A phenylalanine on a short helix was the most distinctive residue of this site on the Gfo/Idh/MocA-like oxidoreductase N-terminal domain-containing protein from Lacticaseibacillus. Beside that helix ran a strand with an edge available for pairing.

Target sequence: MLNLALIGIDANTDNVLAAIREDGRYFVNAAYADTFECNVQFSMKHEIDSIYMQVRPLLKRTDIDVVYVASTVPHVQSVVLKALRAGKTVLIADNVPNLPEHGDLIRVAHNDREALAEELTIVANALTEPLAFDFDPVI

Starting 67-residue minibinder: DDDYAEVDIERDGDGIDLLIESNNEELLLFVAEYLERYLEEQGREVDVEMESDDGEYTVYLIDIERN

All structures and binding outcomes here were predicted by computer, not measured.

The binder's first strand paired with the target's, in a run of backbone hydrogen bonds from binder Ala5, Val7 and Ile9 to target Met53, Ile51 and Asp49. Its first helix covered the target's Phe36, Val40 and Met44. Each candidate carried two binder substitutions and was compared with the working design, the best so far.

## Candidate 1: positions 6 and 18

With isoleucine in place of Glu6 and aspartate in place of Leu18, predicted binding was worse than the starting design's. Glu6 had hydrogen-bonded to the target's Tyr52, and Leu18 had rested against its Met44. The candidate had no reliable pose, but putting a charge beside a nonpolar methionine was a plausible cost.

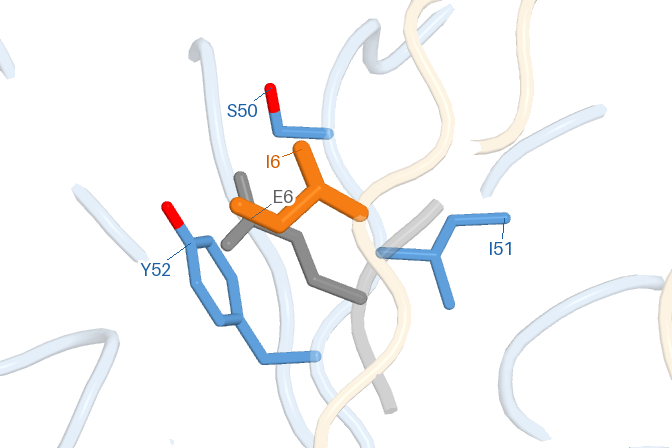
Isoleucine (orange) in place of Glu6 (gray), with target residues Ser50, Ile51 and Tyr52 (blue). Each close-up shows one of several predicted models, with close polar atoms joined by dashes; only those that persist from model to model count as bonds in the text.

## Candidate 2: positions 31 and 34

Adding isoleucine in place of Val31 and methionine in place of Tyr34 was expected to weaken binding. Both original helix residues had touched the target's Phe36, with Val31 also reaching Met53 and Tyr34 covering Glu37 and Val40. No dependable complex emerged, perhaps because flexible methionine could not replace a broad ring.

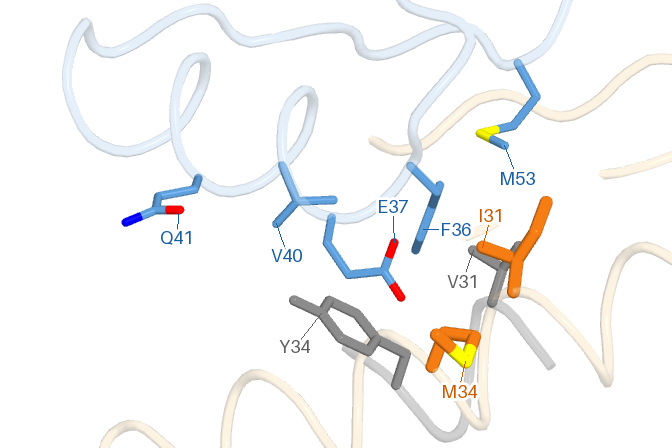
Methionine in place of Tyr34 and isoleucine in place of Val31, near the target's Phe36, Val40 and Met53.

## Candidate 3: positions 5 and 11

With methionine in place of Ala5 and glutamate in place of Arg11, the complex was predicted to form less readily. Ala5 had lain against the target's Met53, while Arg11 had touched its Glu47 and formed a salt bridge with Asp49. The new pose was uncertain, but glutamate would probably be repelled by those acids.

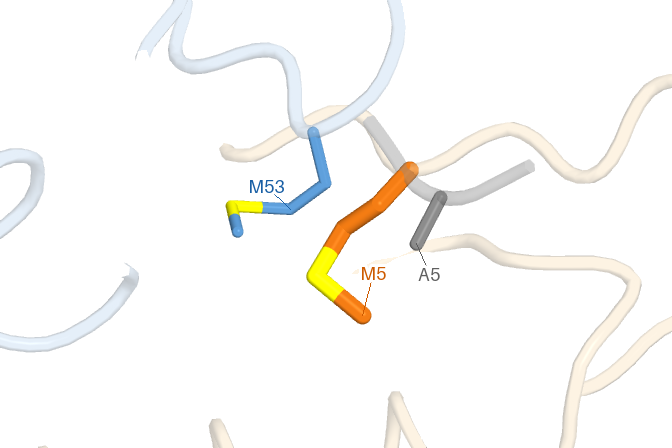
Methionine in place of Ala5, beside the target's Met53.

## Candidate 4: positions 6 and 34

Isoleucine in place of Glu6 and tryptophan in place of Tyr34 made the binder more potent in the model, and this became the working design. Ile6 gave up the hydrogen bond to the target's Tyr52 but stayed against it, as suits a nonpolar side chain. Trp34 covered the same target residues as tyrosine, Phe36, Glu37 and Val40, with a larger ring. More buried nonpolar surface might explain the gain, though neither substitution was tested alone.

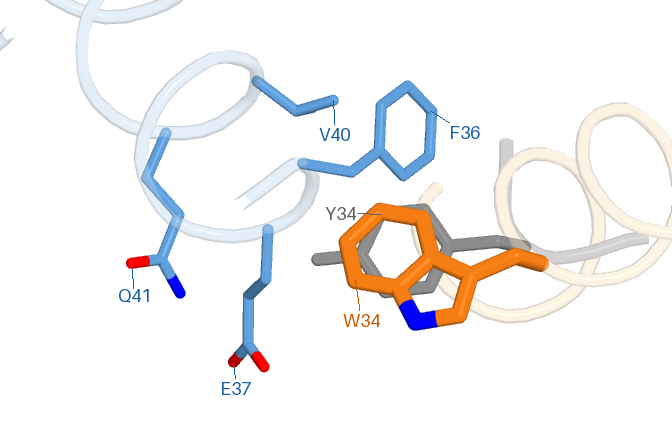
Tryptophan in place of Tyr34, with the target's Phe36, Glu37, Val40 and Gln41.

## Candidate 5: positions 9 and 35

According to the model, glutamate in place of Ile9 and alanine in place of Leu35 greatly diminished binding. Ile9 had nestled among the target's Met44, Asp49 and Ile51, and Leu35 against its Phe36 and Val40. The candidate could not be placed reliably. It had probably lost two nonpolar supports while bringing an acid close to another.

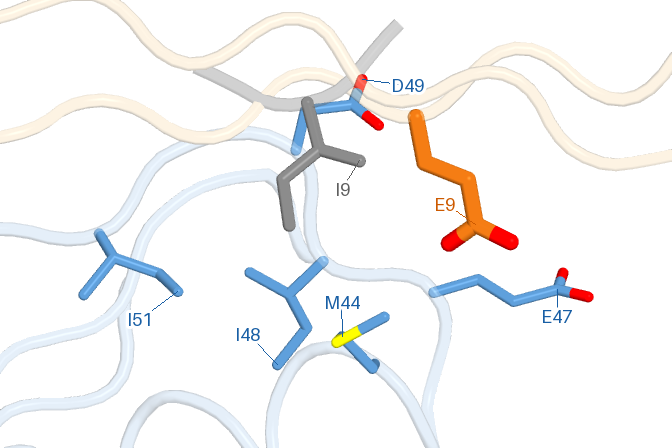
Glutamate in place of Ile9, near the target's Met44, Asp49 and Ile51.

## Candidate 6: positions 6 and 11

Predicted affinity fell sharply with phenylalanine in place of Ile6 and asparagine in place of Arg11. Ile6 had touched the target's Tyr52. In the working design, Arg11 both paired with the target's Asp49 and hydrogen-bonded to the backbone of its Ser43. No trustworthy pose resulted, but short, neutral asparagine was unlikely to do both jobs.

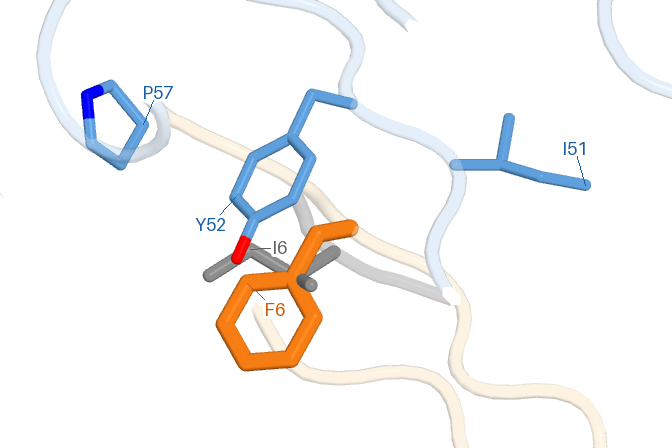
Phenylalanine in place of Ile6, near the target's Ile51, Tyr52 and Pro57.

## Candidate 7: positions 8 and 38

With alanine in place of Asp8 and arginine in place of Tyr38, computed binding was far worse than the working design's. Asp8 had hydrogen-bonded to the target's Ser50, which alanine's side chain cannot do. Tyr38 had covered the target's Val40 and Met44, a patch seemingly ill suited to a charge. The new arrangement remained unresolved.

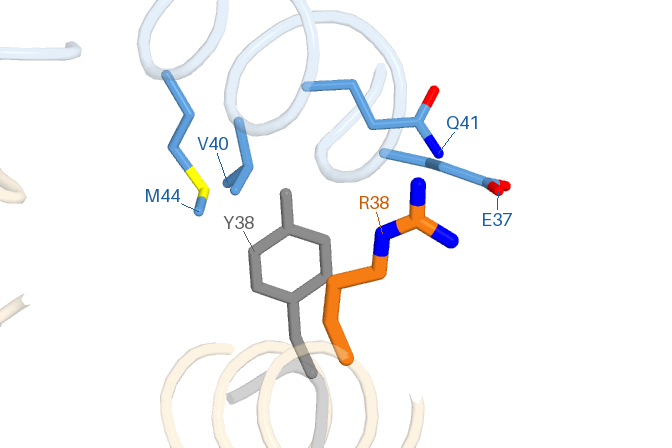
Arginine in place of Tyr38, near the target's Val40, Gln41 and Met44.

## Candidate 8: positions 5 and 11

Introducing tryptophan in place of Ala5 and serine in place of Arg11 was expected to make binding much weaker. Ala5 had sat close to the target, its backbone bonded to Met53 and Gln54. With no credible pose, the cause was open: tryptophan may have crowded that spot, and serine could not form the salt bridge to the target's Asp49.

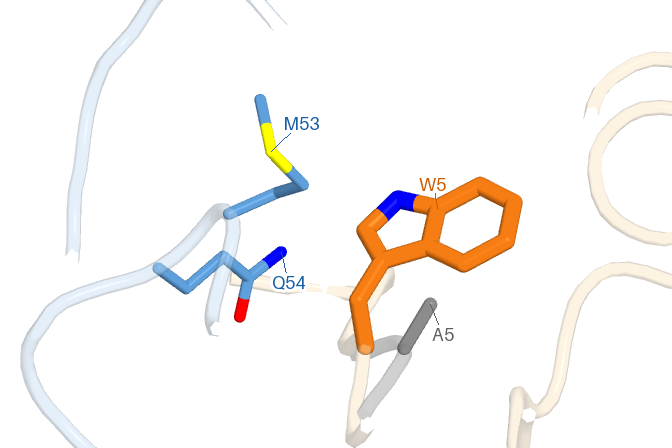
Tryptophan in place of Ala5, beside the target's Met53 and Gln54.

## Candidate 9: positions 8 and 35

With threonine in place of Asp8 and valine in place of Leu35, the modelled complex formed less readily. Thr8 only grazed the target's Ser50, losing the hydrogen bond, and the shorter Val35 kept the target's Phe36 but no longer reached Val40. Binder Leu18 also left the target's Met44. New contacts from binder Val7, Tyr38 and Leu39 apparently did not compensate.

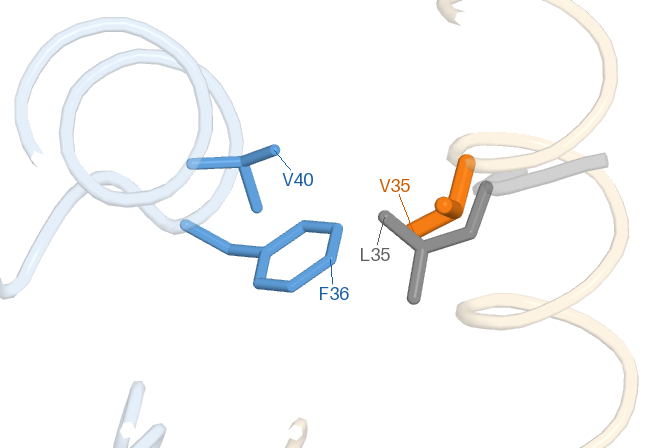
Valine in place of Leu35, with the target's Phe36 and Val40.

## Candidate 10: positions 7 and 11

Tryptophan in place of Val7 and valine in place of Arg11 left a far less potent binder, by prediction. Val7 had paired through its backbone with the target's Ile51, and a bulky ring there might have pushed the strands apart. The charge facing the target's Asp49 was also gone. No firm pose was available to check either explanation.

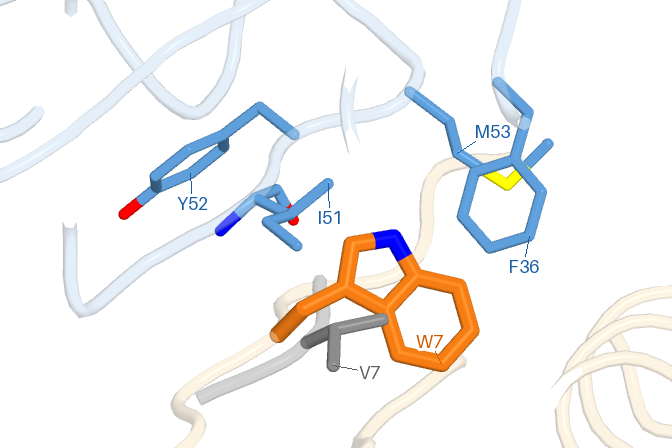
Tryptophan in place of Val7, laid onto the working design's pose near the target's Phe36, Ile51 and Met53.

## Candidate 11: positions 5 and 9

The model suggested that arginine in place of Ala5 and valine in place of Ile9 greatly diminished binding, and it settled on no clear complex. Arginine put a long, charged side chain where alanine had met the target's Met53. Valine, one carbon smaller than isoleucine, may have fitted less fully between the target's Met44 and Ile51.

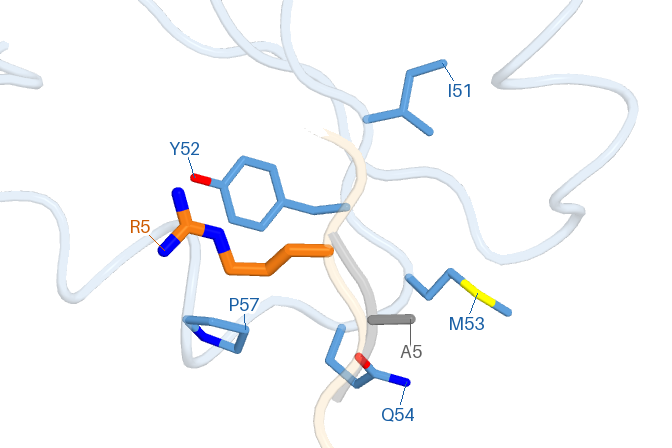
Arginine in place of Ala5, laid onto the working design's pose near the target's Tyr52, Met53 and Gln54.

## Candidate 12: positions 9 and 31

Computed affinity was much reduced with alanine in place of Ile9 and lysine in place of Val31. Alanine removed most of the side chain that had met the target's Met44 and Ile51, while lysine brought a full charge toward its Phe36 and Met53. Either could have disrupted nonpolar packing, but the pose was too uncertain to tell.

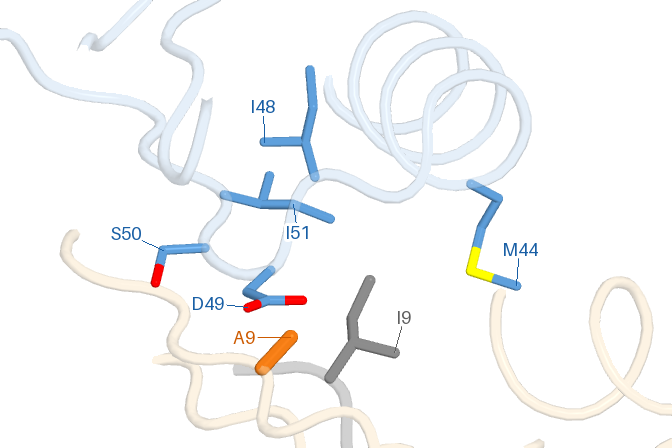
Alanine in place of Ile9, near the target's Met44, Asp49 and Ile51.

## Candidate 13: positions 18 and 27

With alanine in place of Leu18 and phenylalanine in place of Leu27, predicted binding fell below the working design's. Ala18 lost leucine's contact with the target's Met44, while Phe27 simply kept the existing one with Met53. Binder Tyr38 gained the target's Gln41, but Ile9 lost Ile51, and Leu35 lost Phe36 and Val40, suggesting that the nonpolar core of the interface had loosened.

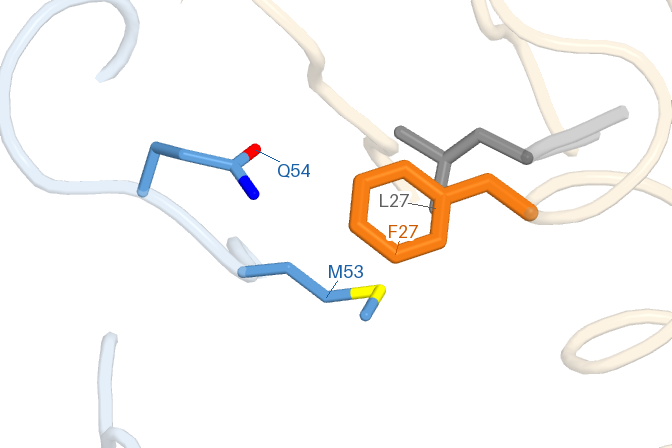
Phenylalanine in place of Leu27, beside the target's Met53 and Gln54.

## Candidate 14: positions 34 and 35

Adding arginine in place of Trp34 and methionine in place of Leu35 was expected to weaken binding. Arg34 still touched the target's Phe36 and gained a salt bridge with Glu37, but lost Val40. Met35 preserved leucine's contacts, while binder Leu18 and Leu27 drew away from the target's Met44 and Met53. An exposed salt bridge was perhaps a poor trade for the lost packing.

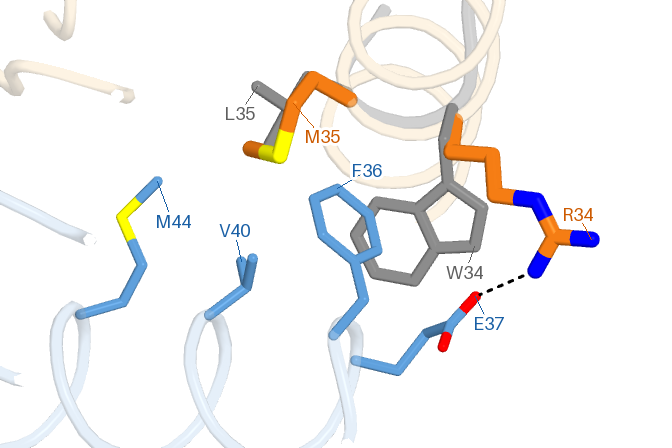
Arginine in place of Trp34 and methionine in place of Leu35, with the target's Phe36, Glu37 and Val40.

## Candidate 15: positions 7 and 35

With histidine in place of Val7 and lysine in place of Leu35, the complex was predicted to form far less readily. Val7 had paired with the target's Ile51, and Leu35 had covered its Phe36 and Val40. The model found no convincing fit, possibly because burying polar groups here meant shedding water without gaining partners.

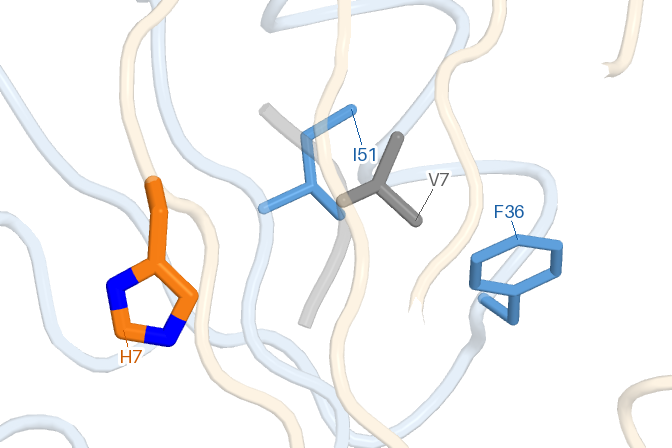
Histidine in place of Val7, laid onto the working design's pose near the target's Phe36 and Ile51.

## Candidate 16: positions 3 and 16

Proline in place of Asp3 and lysine in place of Ile16 made the binder more potent in the model, and both were carried forward. Pro3, like aspartate, only brushed the target's Gln54. Lys16 lay against the target's Met44, which isoleucine had scarcely reached in the previous working design. Lysine's long carbon chain may have supplied packing while its charge stayed in water, and proline may have stiffened the loop.

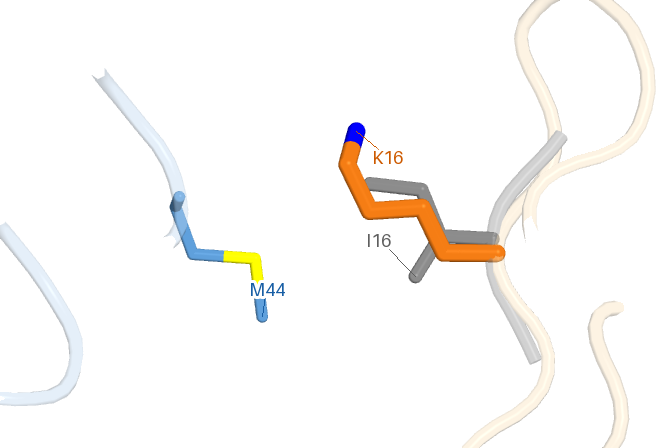
Lysine in place of Ile16, beside the target's Met44.

## Candidate 17: positions 5 and 31

By the model's account, valine in place of Ala5 and histidine in place of Val31 greatly enhanced binding, and both were kept. Val5 retained alanine's backbone bonds to the target's Met53 and Gln54, offering Met53 a slightly larger nonpolar surface. His31 kept the target's Phe36, perhaps ring against ring, but lost Met53, as did binder Leu27. Binder Val7 now packed against the target's Phe36 and Ile51. A snugger strand was plausible, although the contacts did not fully explain so large a gain.

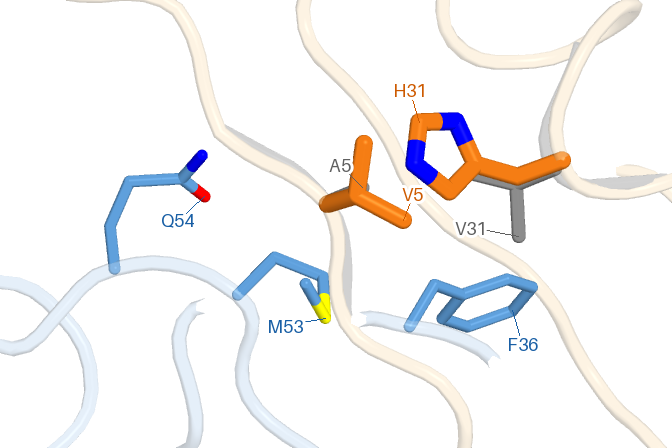
Valine in place of Ala5 and histidine in place of Val31, with the target's Phe36, Met53 and Gln54.

## What the predictions favored

That candidate was the best overall, with a confidently modelled interface and predicted binding far better than at the start. It carried Pro3, Val5, Ile6, Lys16, His31 and Trp34.

Final design: DDPYVIVDIERDGDGKDLLIESNNEELLLFHAEWLERYLEEQGREVDVEMESDDGEYTVYLIDIERN

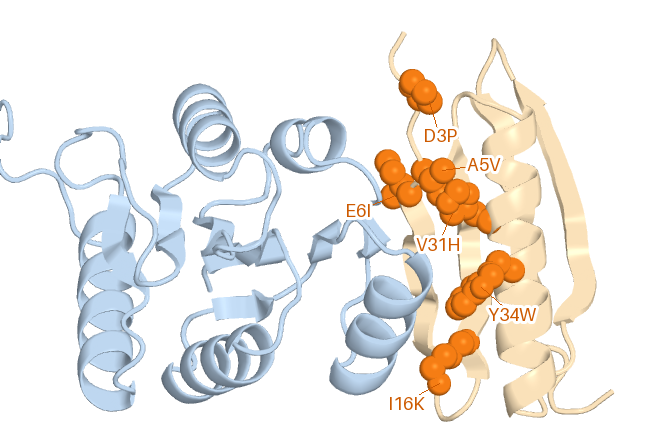
The final complex, with the target pale blue, the binder pale orange and the changed side chains as orange spheres.

Because substitutions came in pairs, preferences at single positions remained inferences. The predictions favored a binder strand paired with the target from Asp49 to Met53, with compact valines at 5 and 7 and isoleucines at 6 and 9. Over the target's Phe36, Val40 and Met44, they favored rings at binder positions 31, 34 and 38, leucines at 18 and 35, and a long side chain at 16. Polar contacts lined this core: binder Asp8 with target Ser50, Arg11 with target Asp49, and Asp2 with target Arg56.

The changes to avoid, as far as the predictions showed, were long or bulky side chains at 5 and 7, smaller ones at 9, 18 and 35, and full charges facing the nonpolar patch from 9, 18, 31, 34, 35 or 38. Every candidate that gave up Asp8 or Arg11 was also predicted to bind less well.